The target is ribonuclease P protein component 2.

Target sequence: MKGLKNLPLSLRERKRYIAFKIIPEEGEDFTYSDLQAGIWNTLLDFLGEYGVSRTSFWLMKDCWDEGQKMGILRCNHKSIDVVLTSLGMIDRLGDNRITFKILNITGTINSIKKKNYCSFKG

Starting binder sequence: DEDKEEMFAITAALIIAADDRMERNDDKITEKFREFLSAFRAWIRSGTGSVEEVERYAEDFVKALQ

The predicted pose of the binder on its target:
């Protein structure tokens, strides 16, 4: 029975942090609400409500850098491929044509913050 | 479907492999990436094209990264 105490944390769903940047083609600037809606709606369209809930997706508002158009989102380690692909499906935020660029993927928020991907508040 | 799962993994890998030059250089690398994504979106959402066609766009993007 003693093996149960040593159950690996990977069986308990490990988190991953994805730092990204938005590269605009042309057009007016987009808002954080546009970003949030764009990502959320694309995930729902791809995965459905159940599928999105299984990703443990979370867009980290406090880490959004408006000037550099850089942000951080969180999901579980098993959902990396589907989350990244969903970001690749996004070609517009509001009326602005854009492309997502992935800057880094880490297992901790501190690793992301060390590379200055988070706002000055953090 | 096995082709969709494979292309999801390939697409995720290409998204990760995008060179930082997409920010610093002209739109050439970004254009090839967007062409790949457009082909992938068409195939996934509407069945337009073929997996081989999407793979050819992926190869063109990889070449642009060199």
């Amino acid at each position: 029975m003693k093996g149960l105490k040593n159950l690996p944390l990977s069986l308990r769903e490990r988190k991953r942090y994805i730092a990204f940047k938005i590269i605009p083609e042309e057009g007016e600037d987009f808002t954080y609400s546009d970003l949030q809606a764009g990502i959320w709606n694309t995930l729902l369209d791809f995965l459905g409500e159940y599928g999105v809930s299984r990703t443990s997706f979370w867009l980290m508002k406090d880490c959004w850098d408006e000037g550099q158009k850089m942000g951080i989102l969180r999901c579980n380690h098993k959902s990396i491929d589907v989350v990244l692909t969903s970001l690749g499906m996004i070609d517009r935020l509001g009326d602005n044509r854009i492309t997502f660029k992935i800057l880094n993927i880490t297992g901790t928020i501190n690793s992301i913050k060390k590379k200055n991907y988070c706002s000055f508040k953090g | 479907d096995e082709d969709k799962e494979e292309m999801f993994a390939i697409t995720a890998a290409l998204i990760i492999a995008a060179d930082d030059r997409m920010e610093r250089n002209d739109d050439k690398i970004t254009e090839k990436f967007r062409e790949f994504l457009s082909a992938f979106r068409a195939w996934i959402r509407s069945g337009t094209g073929s997996v081989e066609e999407v793979e050819r766009y992926a190869e063109d993007f990889v070449k642009a990264l060199q």

All structures and outcomes described here come from computation, and none is an experimental measurement.

## Step 1: position 37

The edit is leucine 37 to valine, in the binder's second helix. The starting design cannot be placed reliably on the target, so Leu37 has no known partners. Under this edit, predicted affinity holds roughly steady. The placement remains uncertain, and the starting sequence stays as the working design.

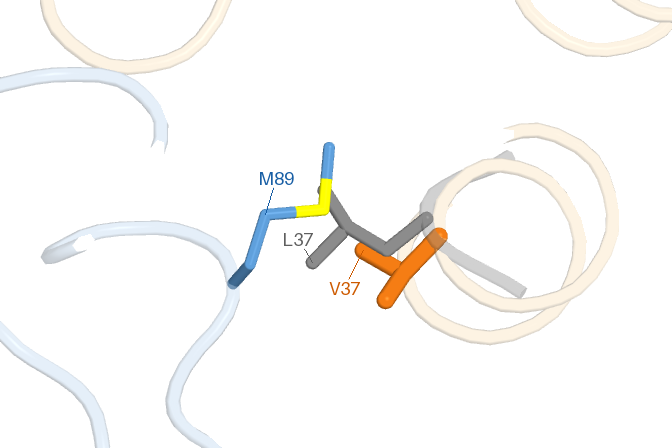
Leucine 37 to valine near target Met89, with the old binder overlaid on the new pose, the old side chain gray, the new one orange and target residues blue. Only one of the repeated predictions is pictured each time, with dashes for its possible hydrogen bonds; the text follows the consensus of the predictions, so the two can differ.

## Step 2: positions 11 and 16

Consider threonine 11 to glutamine and isoleucine 16 to tyrosine, at first-helix positions with no established contacts. Relative to the working design, predicted affinity is lowered. There is still no trustworthy binding mode to explain why, and both edits are dropped.

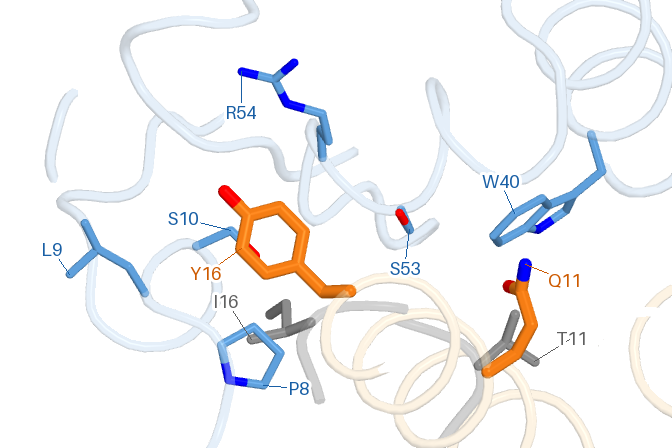
The edits at positions 11 and 16 near target Pro8, Leu9, Trp40 and Arg54, with the old binder overlaid on the new pose.

## Step 3: position 37

Leucine 37, still without assigned partners, changes to arginine. Predicted affinity after this edit stands above that of the working design, and the edit is kept. A defined interface emerges, with Arg37 lying against target Met89 and Asp91 and hydrogen bonding to the backbone of target Ile90. Arginine probably suits this site because its long stem can cover methionine while its charged tip reaches polar groups, a combination that leucine and valine lack.

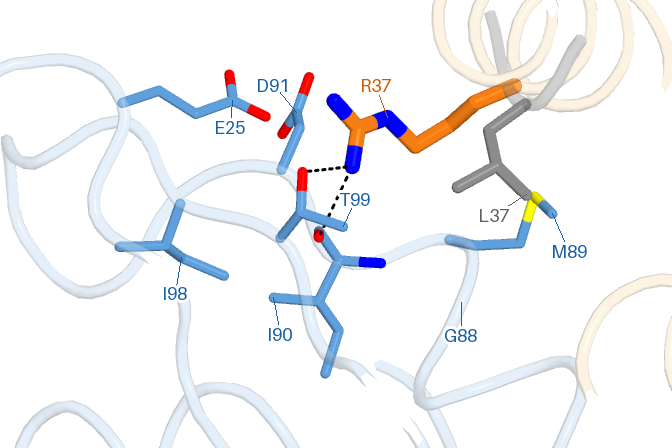
Leucine 37 to arginine, with target Glu25, Met89, Ile90 and Asp91.

## Step 4: positions 4 and 31

The edits are lysine 4 to arginine in the first helix and glutamate 31 to arginine in the second. Neither old residue touches the target consistently. Under this pair, predicted affinity goes up sharply, and both are kept.

Arg4 hydrogen bonds to the backbone of target Phe46, while Arg31 finds no lasting partner. Binder Arg37 adds a bond to the target's Ile98 backbone and binder Asn25 meets target Glu25, although binder Asp19 loses its bond to the Ile102 backbone. Arg4 may anchor the start of the helix, and added positive charge may suit the acidic residues around the site, but the two edits cannot be judged separately.

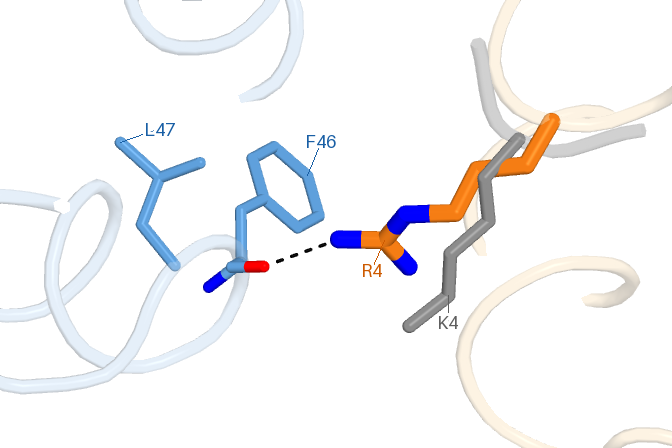
Lysine 4 to arginine, with target Phe46 and Leu47.

## Step 5: positions 34 and 41

Consider arginine 34 to tyrosine and arginine 41 to phenylalanine, in the second helix. Arg34 forms a salt bridge with target Glu25. Arg41 forms one with target Asp91, and also rests on Met89 and bonds to its backbone. Predicted affinity is lowered, and the pair is discarded.

Tyr34 hydrogen bonds to target Thr99, Phe41 contacts target Phe46 and Met89, and several first-helix contacts shift. The aromatic rings apparently fail to compensate for the lost charge pairing.

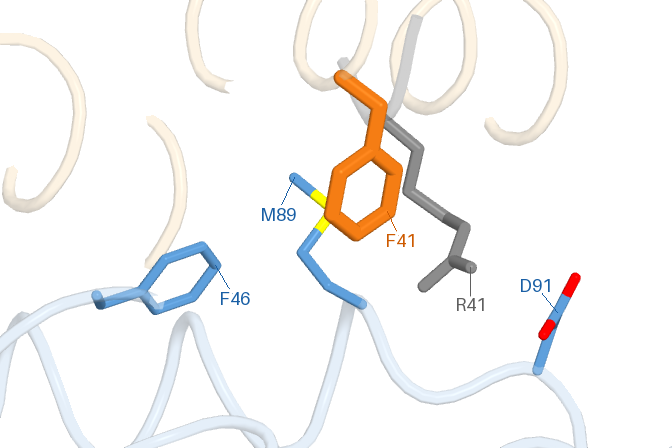
Arginine 41 to phenylalanine, with target Phe46, Met89 and Asp91.

## Step 6: position 20

The edit is aspartate 20 to tyrosine, at a first-helix position that only grazes target Lys101. Modelled affinity afterwards stands far below that of the working design, so Asp20 stays. Tyr20 brushes target Ile102 and Leu103, and binder Asn25 leaves target Glu25. Losing a negative charge near Lys101 may matter, but such small contact changes do not explain so large a fall.

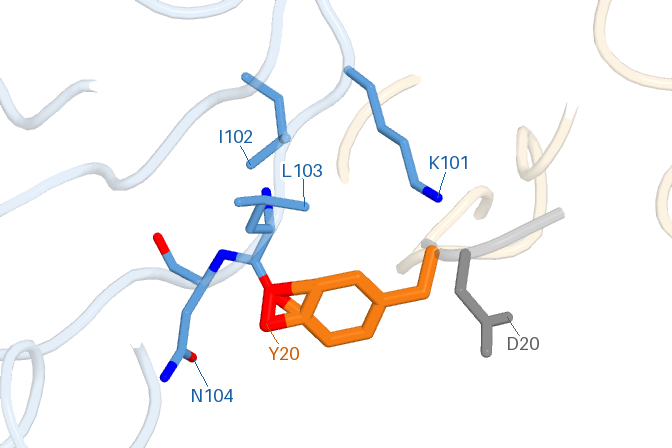
Aspartate 20 to tyrosine, with target Lys101, Ile102, Leu103 and Asn104.

## Step 7: positions 9 and 23

Alanine 9 changes to lysine and glutamate 23 to glutamine, both in the first helix. Ala9 lightly touches target Asp81, and Glu23 has equally faint contact with target Ile23 and Lys101. Under these edits, predicted affinity goes down steeply, and neither is retained.

Lys9 gains no firmer hold on Asp81, while Gln23 settles against Lys101 without a charge to complement it. Binder Ala12 loses its backbone hydrogen bond to target Thr85, and binder Asn25 leaves target Glu25. Either the neutralized glutamate or a disturbed helix could be responsible.

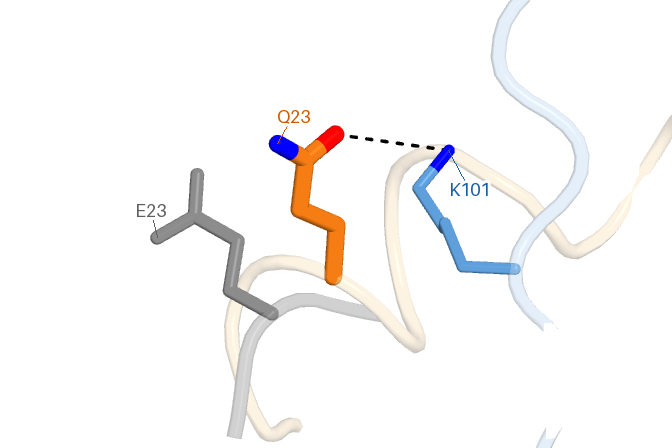
Glutamate 23 to glutamine, with target Lys101.

## Step 8: positions 4 and 12

Consider arginine 4 to leucine and alanine 12 to valine. Arg4 bonds to the target's Phe46 backbone. Ala12, in the middle of the first helix, nestles against target Asp81 and Leu84 and bonds through its own backbone to Thr85. Expected affinity is greatly lowered, and the edits are dropped.

The binder no longer adopts a reliable position. Leucine cannot make arginine's side-chain hydrogen bond, and branched valine may crowd a place where the helices approach closely.

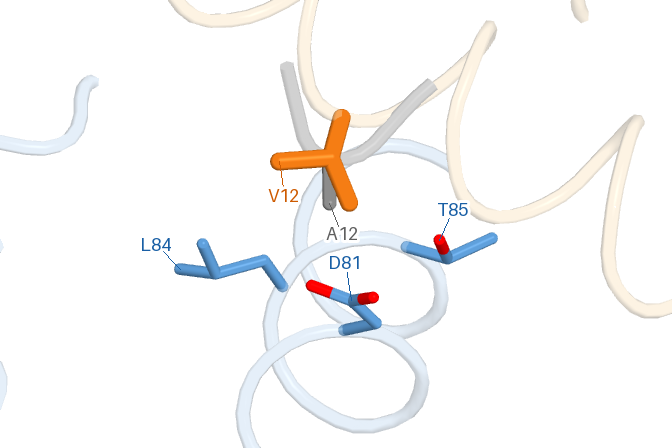
Alanine 12 to valine, with target Asp81, Leu84 and Thr85.

## Step 9: positions 16 and 19

The edits are isoleucine 16 to leucine and aspartate 19 to serine, in the first helix. Ile16 contacts target Leu84 and Ile105, while Asp19 skims target Lys101, Ile102 and Leu103. Predicted affinity now stands above that of the working design, and both edits are carried forward.

Leu16 keeps the old partners and adds target Ile102, and the Ser19 backbone hydrogen bonds to target Lys101. Leucine's shape may fit this hydrophobic patch better, and a small, neutral serine may sit more easily against the target's strand. Their individual contributions are unresolved.

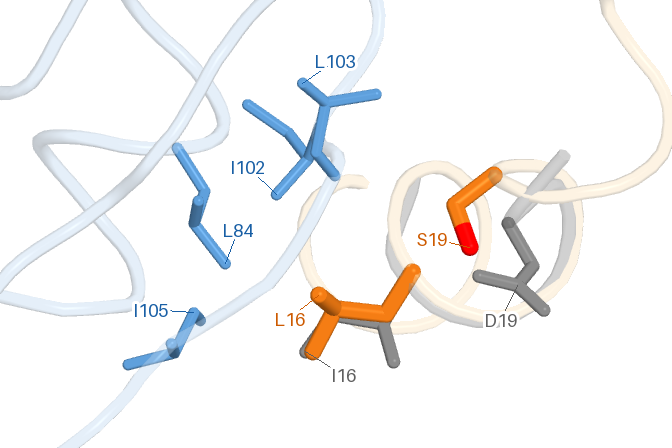
Isoleucine 16 to leucine and aspartate 19 to serine, with target Leu84, Ile102, Leu103 and Ile105.

## Step 10: position 45

Arginine 45, which forms a salt bridge from the second helix to target Asp45, changes to leucine. Under this edit, computed affinity holds about steady, and the working design keeps arginine. Leu45 rests against target Phe46 instead. The hydrophobic contact may offset the lost salt bridge, or neither may contribute much.

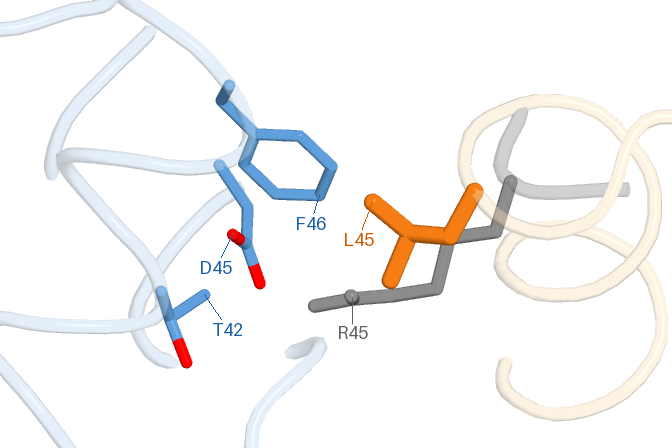
Arginine 45 to leucine, with target Thr42, Asp45 and Phe46.

## Step 11: positions 8, 11, 37 and 40

Consider phenylalanine 8 to glycine, threonine 11 to alanine, arginine 37 to lysine and phenylalanine 40 to tyrosine. On the target, Phe8 covers Phe46, Val82 and Thr85, Thr11 touches Thr85, and Phe40 covers Thr85 and Met89. Arg37 contacts target Met89 and Asp91, pairs with Glu25, and bonds to the Ile90 and Ile98 backbones. Predicted affinity is lowered substantially, and the set is discarded.

Ala11 and Tyr40 keep their partners, but Gly8 retains only a backbone bond to target Thr85. Lys37 stays on target Met89 and trades arginine's polar network for a bond to the Gly88 backbone. Binder Arg4 also loses its bond. The missing ring and the reduced network are both plausible causes.

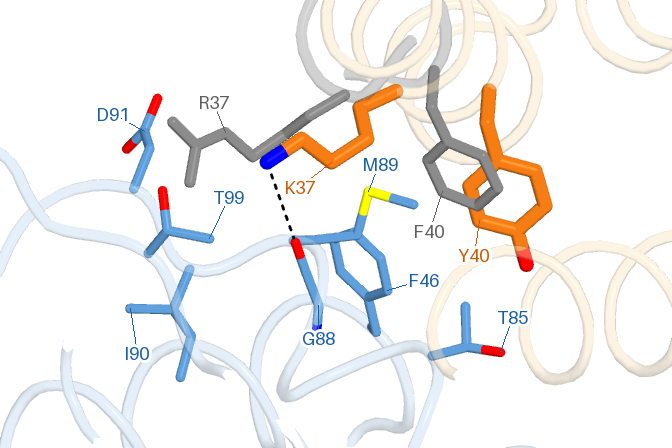
Arginine 37 to lysine and phenylalanine 40 to tyrosine, with target Thr85, Gly88, Met89, Ile90 and Asp91.

## Step 12: positions 12, 15, 37 and 40

The edits are alanine 12 to leucine, isoleucine 15 to leucine, arginine 37 to asparagine and phenylalanine 40 to leucine. Ile15 touches target Ile102, and the other residues contact the target's Asp81 to Asp91 stretch as before, with Arg37 also reaching Glu25 and Ile98. Modelled affinity afterwards stands far below that of the working design, which is unchanged.

Leu15 adds target Gly88, but Leu12 and Leu40 lose their links to target Thr85. Asn37 reaches only target Gly88 and Met89, and binder Arg4 and Phe8 lose contacts too. Extra bulk at position 12 and shorter side chains on the second helix may together unseat the binder.

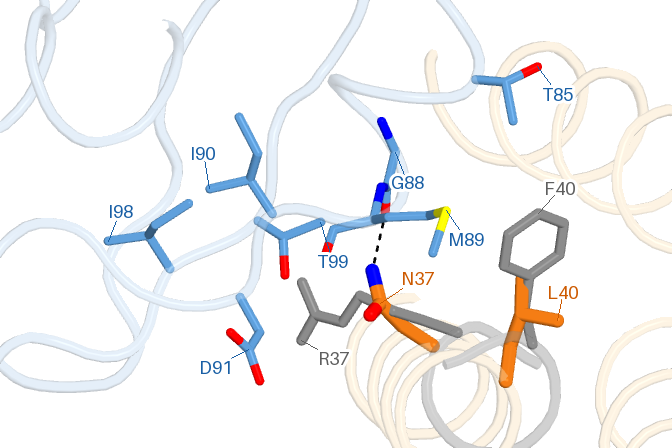
Arginine 37 to asparagine and phenylalanine 40 to leucine, with target Thr85, Gly88, Met89 and Asp91.

## Step 13: positions 4 and 8

Arginine 4 changes to glycine and phenylalanine 8 to tyrosine. Both old residues engage target Phe46, and Phe8 also contacts Val82 and Thr85. Under these edits, predicted affinity goes down, and they are set aside.

Gly4 has no stable contact, and Tyr8 exchanges target Phe46 for Asp81. Binder Ala12 and Ser19 lose their backbone hydrogen bonds to the target. The decline may reflect a weaker grip around Phe46, to which either edit could contribute.

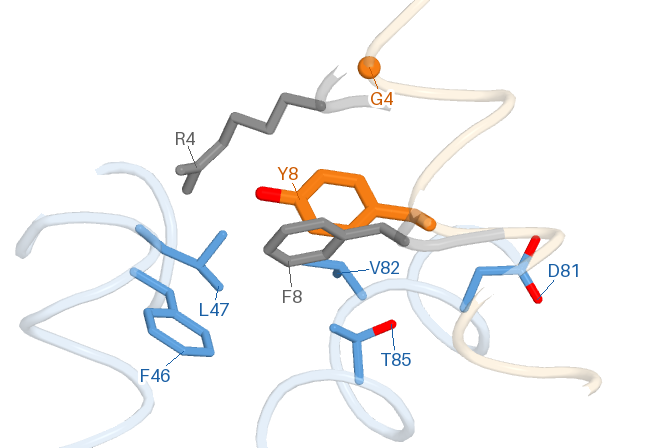
Arginine 4 to glycine and phenylalanine 8 to tyrosine, with target Phe46, Asp81, Val82 and Thr85.

## Step 14: positions 2, 15, 18 and 22

Consider glutamate 2 to arginine, isoleucine 15 to valine, alanine 18 to tyrosine and methionine 22 to leucine, all in the first helix. Glu2 and Ala18 lack consistent partners, Ile15 touches target Ile102, and Met22 touches target Ile23 and bonds through its backbone to Lys101. Predicted affinity is raised, and all these edits enter the working design.

Arg2 remains free, Val15 lies against target Gly88, and Tyr18 grazes target Thr99. Leu22 spreads across target Ile23, Thr99 and Lys101. Binder Ser19 and Glu23 also close against Lys101, although Ser19 loses its bond to that residue and Leu16 leaves target Ile105. A snugger fit along the target's strands is a likely reason, with no single edit shown to be responsible.

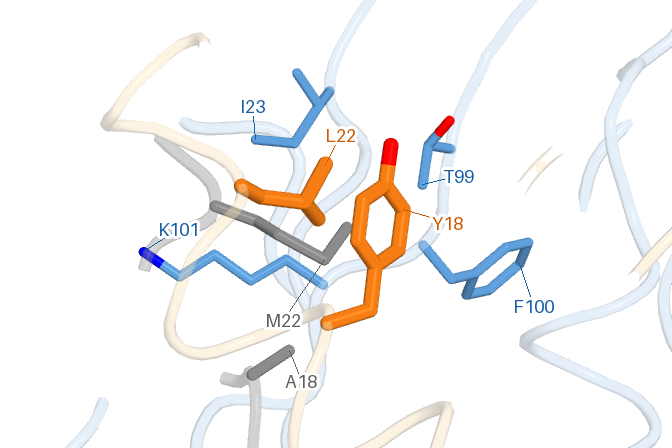
Methionine 22 to leucine and alanine 18 to tyrosine, with target Ile23, Thr99, Phe100 and Lys101.

## Step 15: positions 12 and 41

The edits are alanine 12 to isoleucine and arginine 41 to asparagine. Ala12 contacts target Asp81, Leu84 and Thr85, while Arg41 engages target Met89 and Asp91. Expected affinity after these edits stands below that of the working design, and neither is kept.

Ile12 retains only target Asp81, and binder Leu16 also leaves target Leu84, suggesting that the larger side chain pushes the helix away. Asn41 preserves the bond to the target's Met89 backbone but cannot form the Asp91 salt bridge. New contacts from binder Thr11 and Phe33 to Met89 apparently do not compensate.

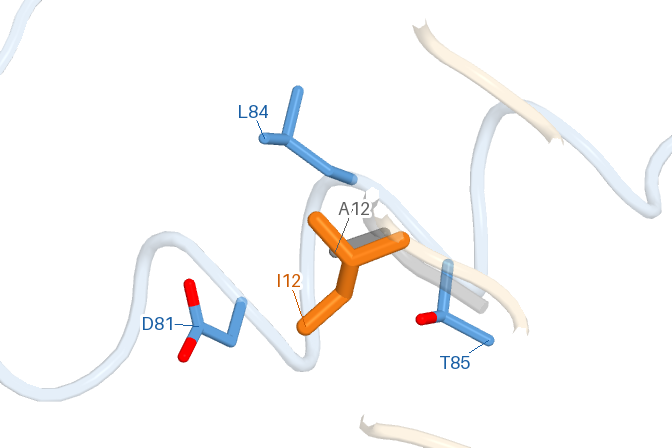
Alanine 12 to isoleucine, with target Asp81, Leu84 and Thr85.

## Step 16: positions 11, 16, 37 and 40

Threonine 11 changes to leucine, leucine 16 to histidine, arginine 37 to tryptophan and phenylalanine 40 to asparagine. On the target, Thr11 touches Thr85, Leu16 touches Leu84 and Ile102, Arg37 touches Met89 and Asp91, and Phe40 spans Phe46, Thr85 and Met89. Under these edits, predicted affinity goes down sharply, and all are dropped.

Leu11 stays on target Thr85, and His16 exchanges target Ile102 for Ile105. Trp37 covers target Thr85, Gly88 and Met89 but leaves Asp91, while Asn40 disengages. Polar side chains at hydrophobic sites and the loss of arginine's charge probably share the cost.

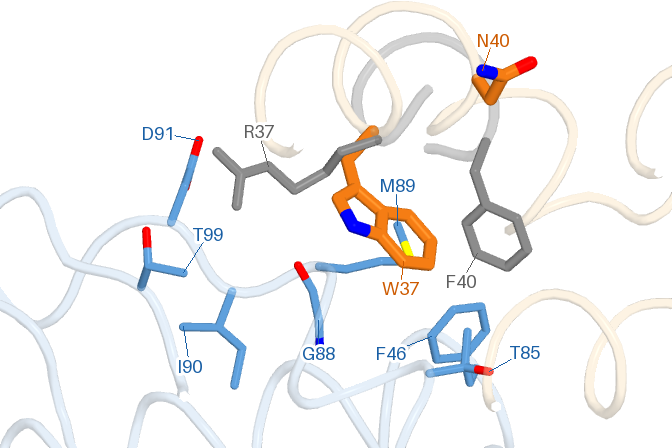
Arginine 37 to tryptophan and phenylalanine 40 to asparagine, with target Phe46, Thr85, Gly88, Met89 and Asp91.

## The final design

The best design overall comes from step 14 and also carries the edits of steps 3, 4 and 9. Its interface is modelled with confidence, and its predicted affinity is far above that of the starting design.

Final binder sequence: DRDREEMFAITAALVLAYSDRLERNDDKITRKFREFRSAFRAWIRSGTGSVEEVERYAEDFVKALQ

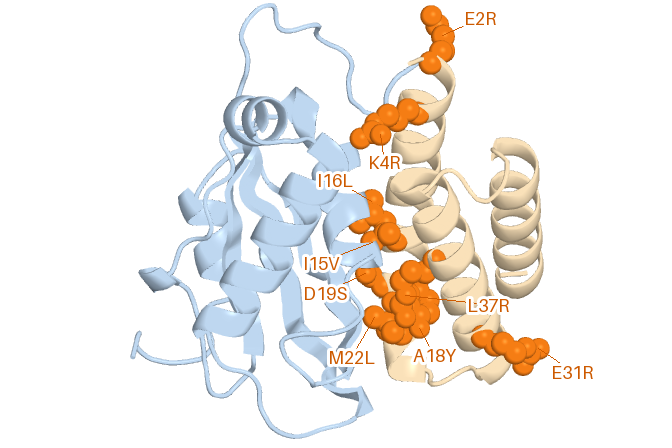
The final complex, with the target pale blue, the binder pale orange and side chains that differ from the start shown as orange spheres.

## What the predictions favor

The predictions favor a hydrophobic center, with binder Phe8, Thr11, Phe40 and Ile44 covering the target surface formed by Phe46, Val82, Thr85 and Met89. Along the first helix, they favor a small alanine at 12, valine at 15 beside target Gly88, leucine at 16 against target Leu84 and Ile102, and serine at 19 and leucine at 22 against the target's strands.

Charged residues surround this center. Binder Arg37, the only edit shown to help on its own, lies against target Met89 and Asp91. Arg41 pairs with target Asp91, Arg34 with target Glu25 and Glu23 with target Lys101, while Arg4 bonds to the target's Phe46 backbone. Position 45 accepts arginine or leucine.

The predictions argue against tyrosine in place of binder Asp20. Less firmly, because these edits come in groups, they also argue against enlarging Ala12, replacing Phe8 or Phe40, putting histidine at 16, neutralizing Glu23, or giving up the arginines at 4, 34, 37 and 41.